# Substitutions in an antibody Fv modelled against a HicB-like antitoxin domain

The surface covered by the binder comprises an acidic helical face with exposed hydrophobic side chains, a neighbouring stretch of strand, and loops that contain proline. It belongs to a HicB-like antitoxin of toxin-antitoxin system domain-containing protein from Cyanophyceae. All structures and binding effects described here are computed, and none is measured.

Target sequence: MKTFTAIIERDSQTNLYVGYVPGFPGAHSQGETLDELQQNLREVIEMLLEDTEPIFETEFIGTQQIILHSA

Starting design: VH: EVKLEESGGGLVQPGGSMKLSCAASGFTVSNAKMDWVRQSPEKGLEWVAEIKTKKGEIATNYAESVKGRFTISRDDSRSVVYLQMNNLKPEDTGIYYCTGSTFTYWGQGTTLTVSS VL: DIVLTQSPASLAVSLGQRATISCRASESVKRSKFTRLNWFQQKAGQPPKFLIYAASKRQSGVPARFSGSGSGTDFSLIIHPVEEDDTAVYFCQQTKSYPITFGGGTKLEIK

Folding the sequences together gives this model.
């Protein structure tokens, strides 16, 4: 079993969900729902893995919000 | 942002040699399949060669028309893909595109003319 | 080699109408669970642009007016509604078997 971490954003102009895997060139897709995006990303990743095996130089640890306090 | 930029094209006599370069930025070249695709009015788009890394090893494949004459290679530290072309024929004339991540990214192309 | 035959070689379509471009493969382009048939757009003076993968899936950033259909050996690229910016040559490509091959192209003009 292999897992990949995707960054998911919503394009404000198209209202589509877009996603990509950092460090894995070409591993990006879009969808009208998060479920559709996940399925599309899975398919793209499966096809890309036929050609390459990416080596990731960094390990994903998580996300943190950095809060700046205004005067 | 991903950018591919080809260079090294020009005019060469039949039987001559030329080396094309493709400078890549914005992605890890060794994690991607890189290809050369050429285009001419007579033959349209024609796949030439690919280079990729599978199971830690470099793998290459070539169109039959260039096998034995062309060699694709890459320098991962410089993020450059090369196409060494030997024993060039007039049929090799065209615009040569560097393309990356299984045809997702394309450069602007460099023109090779093989003529007497 | 898998030969891809596109038709028509050229077509002219009125703004806002439907354009349909056909691609027929000399043998099936399905490998495993994926149909290895792609579509590219090439505008004059530019490199090809990846539009459709797996016969029917749009690449990121490709407008919904582009759609792909088909299975086995018969495929279509459909552009509806056609916009002026769609003037280009369109190519199908198969990646099922080496050598990777392209169709001969279909020129779309907006009349």
């Amino acid at each position: 079993m292999k897992t990949f971490t995707a960054i998911i954003e919503r394009d404000s102009q198209t209202n589509l969900y877009v996603g990509y895997v950092p460090g894995f060139p070409g591993a990006h897709s879009q969808g009208e729902t998060l479920d559709e995006l996940q399925q599309n990303l899975r398919e793209v990743i499966e096809m890309l893995l036929e050609d390459t095996e990416p080596i990731f130089e960094t390990e994903f640890i998580g996300t943190q919000q950095i809060i700046l306090h205004s005067a | 942002e991903v950018k591919l930029e080809e260079s090294g094209g020009g005019l060469v006599q039949p039987g001559g040699s030329m080396k094309l370069s493709c400078a890549a930025s914005g992605f890890t070249v060794s994690n991607a399949k890189m290809d050369w695709v050429r285009q001419s009015p007579e033959k349209g788009l024609e796949w030439v060669a690919e280079i990729k890394t599978k199971k830690g090893e470099i793998a290459t494949n070539y169109a039959e028309s260039v096998k034995g004459r062309f060699t694709i290679s890459r320098d991962d530290s410089r993020s450059v893909v090369y196409l060494q072309m030997n024993n060039l024929k007039p049929e090799d004339t065209g615009i040569y595109y560097c393309t990356g991540s299984t045809f997702t990214y394309w450069g602007q192309g460099t023109t090779l003319t093989v003529s007497s | 080699d898998i030969v891809l035959t596109q038709s028509p070689a050229s077509l002219a379509v009125s703004l806002g109408q439907r354009a349909t471009i056909s691609c027929r493969a000399s043998e099936s382009v399905k490998r495993s669970k994926f149909t290895r048939l792609n579509w590219f757009q090439q505008k004059a003076g530019q490199p090809p642009k990846f539009l459709i993968y797996a016969a029917s899936k749009r690449q990121s950033g490709v407008p919904a007016r582009f759609s792909g259909s088909g299975s086995g050996t018969d495929f279509s690229l459909i552009i509806h509604p056609v916009e002026e910016d769609d003037t280009a040559v369109y190519f199908c490509q198969q990646t099922k078997s080496y050598p990777i091959t392209f169709g001969g192209g279909t020129k779309l003009e907006i009349k």

The binder is an Fv with a heavy chain (HC) and a light chain (LC), each numbered sequentially and not by an antibody scheme. In the starting model, the HC meets the loops around target P25 and D51 to I55. The LC covers the helix around target E43 to E50 and the strand at target H28 to Q30. The starting design is the initial running best.

## Round 1

In simulations of the complex, the variant with K to P at HC position 54 and T to D at HC position 104 is predicted to bind more favorably than the running best. In CDR-H3, HC T104 only grazes target G26 and H28, whereas the aspartate rests against target H28 and hydrogen-bonds to it. In CDR-H2, proline gives up the lysine's hydrogen bond to the target E50 backbone. HC K55 also loses its bond to target E53, and HC N31 its contact with target P25. The carboxylate–histidine pairing plausibly supplies the gain, although neither substitution is tested alone. Both are carried forward.

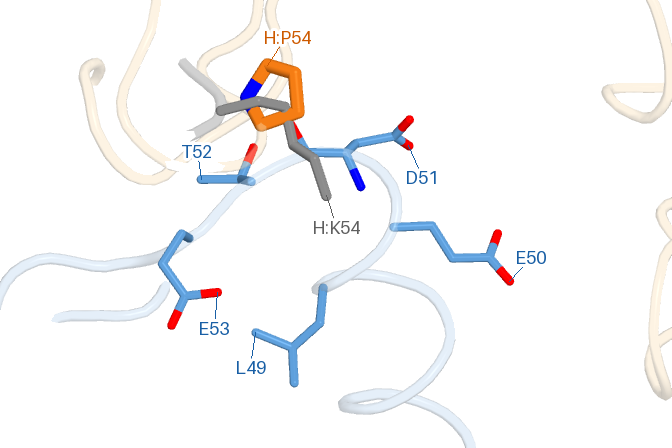
K to P at HC position 54 beside target L49 to E53, with the old side chain gray, the new one orange and target residues blue. These views use one predicted model apiece and draw its polar contacts as dashes; the description keeps to bonds found in a majority of the models.

## Round 2

Under S to K at HC position 30, the predicted affinity stays about level. This CDR-H1 serine hardly reaches target T52, while the lysine forms a salt bridge with target E57. An ion pair at the rim may earn little because water competes for both charges. The substitution is not kept.

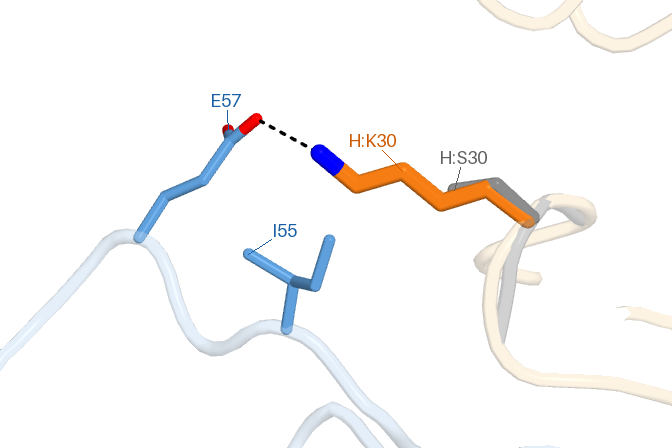
S to K at HC position 30, with target I55 and E57.

## Round 3

A single change is made to the binder: S to A at HC position 101. The predicted outcome for binding is an improvement. Both residues lie against target P25 from CDR-H3, so the contacts alone do not explain the gain. A small nonpolar side chain probably suits the proline ring better than a hydroxyl does. The alanine joins the running best.

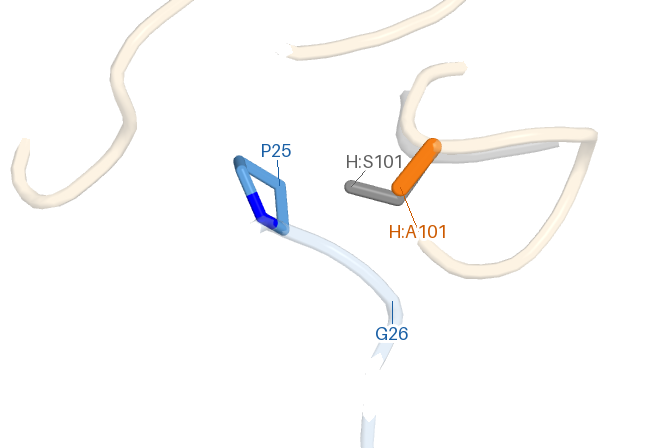
S to A at HC position 101, with target P25 and G26.

## Round 4

Think of P to H at HC position 54, with A to N at HC position 101, as a large downgrade to predicted binding. The histidine contacts target D51 and bonds to its backbone, but HC K52 loses its salt bridge to that aspartate and HC K33 loses contact with it. LC R31 picks up a bridge to it instead. The asparagine still meets target P25, now presenting a polar amide to the ring. Either change could be responsible, and neither is kept.

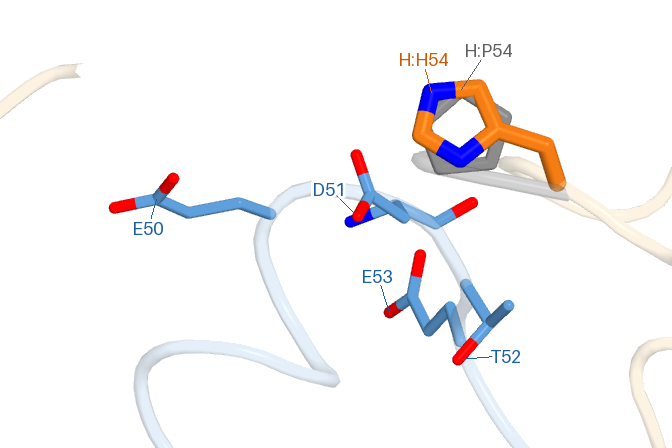
P to H at HC position 54, with target E50 to E53.

## Round 5

In the modelled complex, the variant with P to Y at HC position 54 and Q to T at LC position 59 is expected to bind about as favorably as the running best. Like proline, the tyrosine only skims the target. The CDR-L2 threonine makes a backbone hydrogen bond to target Q30, where the glutamine has only faint contact, and HC K55 and G56 gain backbone bonds to target E53. These additions bring no evident net benefit, and the running best stands.

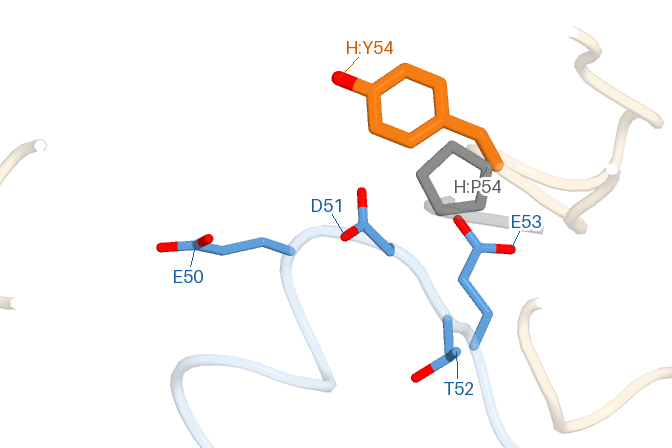
P to Y at HC position 54, with target E50 to E53.

## Round 6

Under N to S at HC position 31 and T to S at HC position 53, the predicted affinity falls sharply. HC N31 hydrogen-bonds to the backbone of target G23 and I55, bridging separate loops. The shorter serine retains target I55 and adds contacts with target P25 and T52, but loses target G23. At HC position 53, serine forfeits the threonine's backbone bonds to target D51, T52 and E53, perhaps because it holds CDR-H2 less firmly in shape. Both losses may contribute, and the pair is discarded.

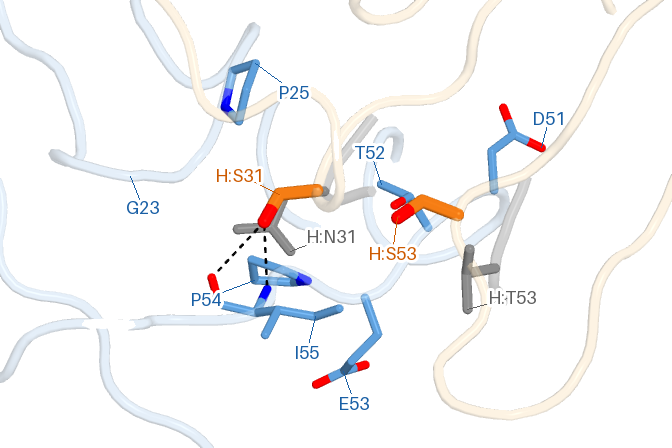
N to S at HC position 31 and T to S at HC position 53, with target G23, P25 and D51 to I55.

## Round 7

The binder receives T to Y at HC position 102 and Q to L at LC position 59. The computed outcome is a steep decline in binding. The CDR-H3 threonine hydrogen-bonds to target D51, and the tyrosine exchanges that bond for contact with target L48. The leucine settles against target H28 and makes a backbone bond to target Q30. Losing a polar partner for the aspartate is a plausible cause, though the leucine cannot be cleared. Neither is retained.

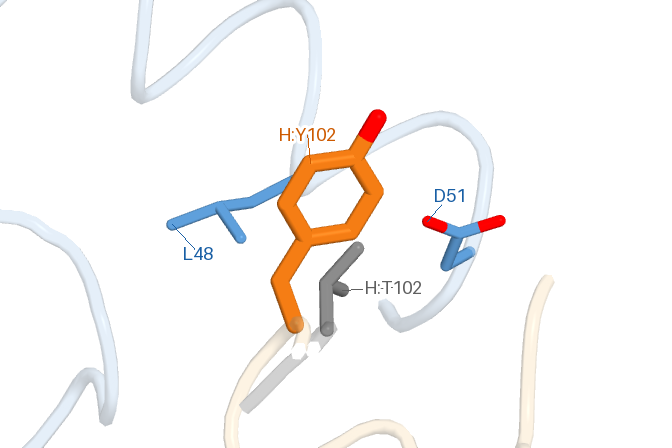
T to Y at HC position 102, with target L48 and D51.

## Round 8

Think of S to R at HC position 30, with Y to F at LC position 53, as roughly neutral for predicted binding. The arginine pairs with target E57, as lysine does in round 2. At the LC framework position, phenylalanine loses the hydrogen bond to target S29 but stays against target V44 and M47. LC K57 also loses its bond to target N40. Unless the effects cancel, the ring appears to matter more than its hydroxyl. The running best is unchanged.

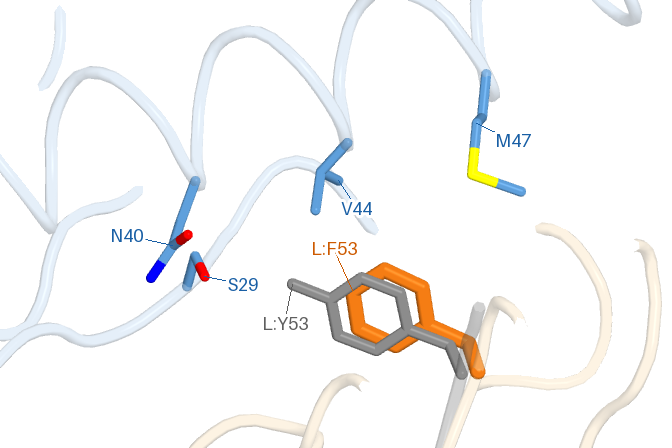
Y to F at LC position 53, with target S29, N40, V44 and M47.

## Round 9

In simulations, the variant with T to F at HC position 53 and R to I at LC position 31 is predicted to bind less favorably than the running best. The phenylalanine preserves backbone pairing with target D51 and E53, though not the bond to target T52. In CDR-L1, isoleucine removes the salt bridge to target E50 and finds no lasting contact. The missing positive charge beside the acidic helix may account for part of the decline. The pair is dropped.

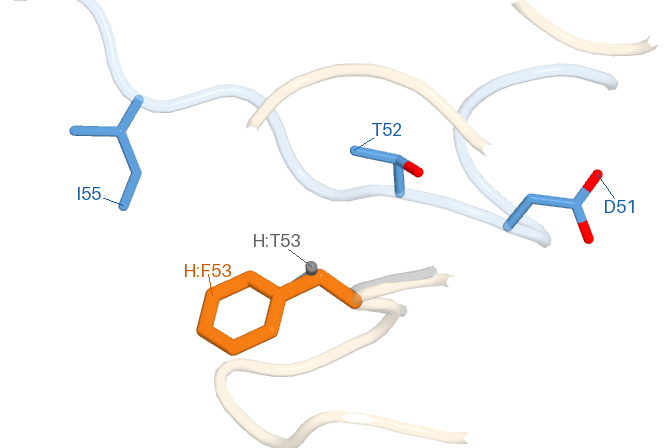
T to F at HC position 53, with target D51, T52 and I55.

## Round 10

Under K to R at HC position 33 and P to K at HC position 54, the predicted affinity scarcely moves. The CDR-H1 arginine keeps the lysine's contact with target D51 and adds a salt bridge, while HC T53 loses its backbone pairing with target E53. The restored HC K54 only brushes the target. This suggests that the proline matters little, although compensation by the arginine is possible. Neither substitution is adopted.

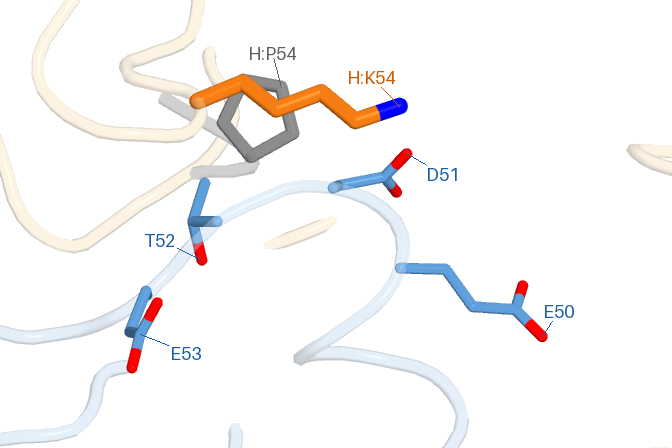
P to K at HC position 54, with target E50 to E53.

## Round 11

The substitutions here are N to Y at HC position 31 and F to G at LC position 34. The predicted outcome is a large decline in binding. The tyrosine spreads over target P25, P54 and I55 but, like serine in round 6, lacks the bond to target G23. In CDR-L1, LC F34 covers target E43, E46 and M47, and glycine leaves that patch bare. Losing this aromatic cover is probably costly, but its share is not isolated. Both are discarded.

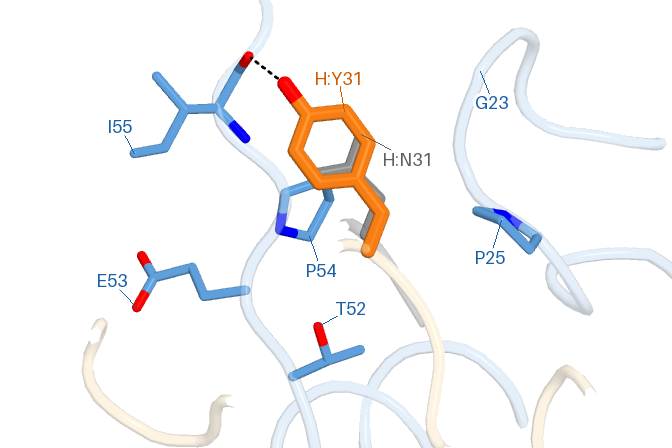
N to Y at HC position 31, with target G23, P25 and T52 to I55.

## Round 12

Think of A to M at HC position 32, with Y to R at LC position 53, as a major downgrade to modelled binding. The CDR-H1 alanine sits against target P25, whereas methionine reaches target T52 and P54. The arginine loses the tyrosine's bond to target S29 and hardly engages target V44 and M47. The binder moves on the target, and HC N31 loses its bonds to target G23 and I55. Crowding in CDR-H1 and a charge facing a hydrophobic patch are both plausible causes. Neither substitution is kept.

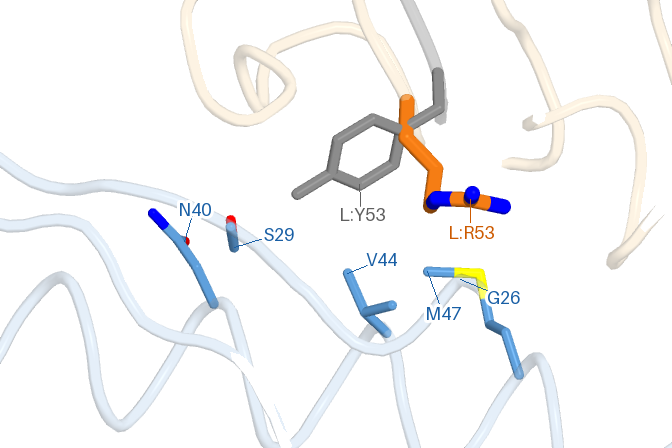
Y to R at LC position 53, with target G26, S29, N40, V44 and M47.

## Round 13

In the computed complex, the variant with K to N at HC position 52 and K to H at LC position 33 is expected to bind less favorably than the running best. The CDR-H2 asparagine still touches target D51, but a hydrogen bond to its backbone replaces the salt bridge. The CDR-L1 histidine, shorter and mostly uncharged, fails to maintain the bridge to target E46. Weaker charge complementarity is the likely explanation, and both lysines stay.

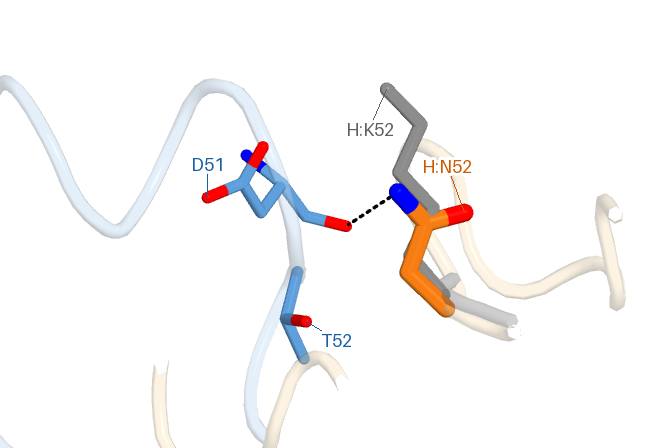
K to N at HC position 52, with target D51 and T52.

## Round 14

Under Y to F at HC position 105 and S to T at LC position 60, the predicted affinity moves upward. In CDR-L2, threonine keeps the serine's hydrogen bond to target H28, adds one to the target S29 backbone, and contacts target V18, presumably through its extra methyl group. Both CDR-H3 aromatics touch the target only lightly, while HC N31 regains target P25. The contacts point toward the threonine without proving its role. Both substitutions are carried forward.

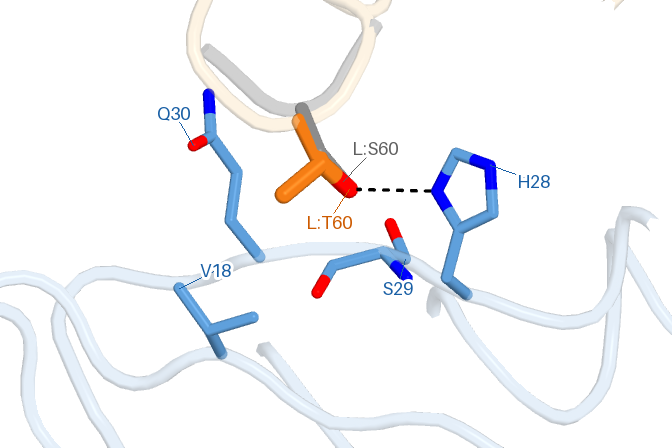
S to T at LC position 60, with target V18 and H28 to Q30.

## Round 15

The binder is given K to T at LC position 33 and R to Y at LC position 36. The predicted outcome is a severe decline in binding. The threonine loses the salt bridge to target E46, and the tyrosine replaces the bridge to target E50 with a hydrogen bond and surface contact. LC F34 also loses target E46, and LC Y53 loses target M47. Removing these CDR-L1 charges seems to loosen the modelled hold on the helix. The pair is not kept.

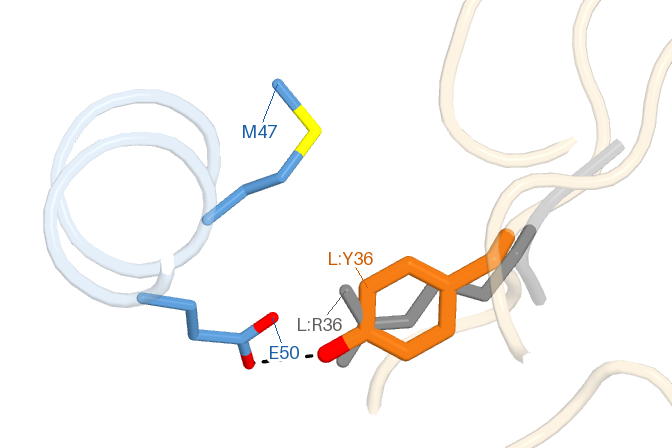
R to Y at LC position 36, with target M47 and E50.

## The resulting design and the target's preferences

The best design overall comes from round 14. It carries HC P54, A101, D104 and F105 together with LC T60. It is predicted to bind far more favorably than the starting design, with a confidently modelled interface.

Final design: VH: EVKLEESGGGLVQPGGSMKLSCAASGFTVSNAKMDWVRQSPEKGLEWVAEIKTPKGEIATNYAESVKGRFTISRDDSRSVVYLQMNNLKPEDTGIYYCTGATFDFWGQGTTLTVSS VL: DIVLTQSPASLAVSLGQRATISCRASESVKRSKFTRLNWFQQKAGQPPKFLIYAASKRQTGVPARFSGSGSGTDFSLIIHPVEEDDTAVYFCQQTKSYPITFGGGTKLEIK

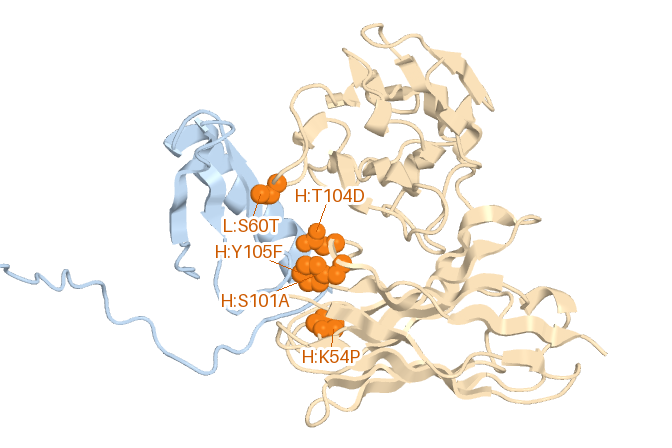
The whole final complex, with the target pale blue, the binder pale orange and side chains that differ from the start as orange spheres.

Most of the following preferences are inferred from paired substitutions. Along the helix, the predictions favor long cationic side chains: LC K33 for target E46, LC R31 and R36 for target E50, and HC K52 for target D51. They also favor aromatic rings at LC positions 34 and 53, covering target M47 and its neighbours.

At target P25, the predictions favor small nonpolar residues at HC positions 32 and 101, with the alanine at 101 being the only gain traced to a single substitution. HC N31 and T53 suit the exposed backbone of the target loops, and HC T102 offers a small polar partner for target D51. Around target H28, short hydrogen-bonding side chains are favored, namely HC D104 and LC T60.

Extra positive charge at HC position 30 brings no predicted benefit, and HC position 54 appears to accept several residues. The predictions argue against neutralizing the cationic residues, removing the aromatic cover from the helix, or trading away the bonds to the target's loop backbone for added bulk.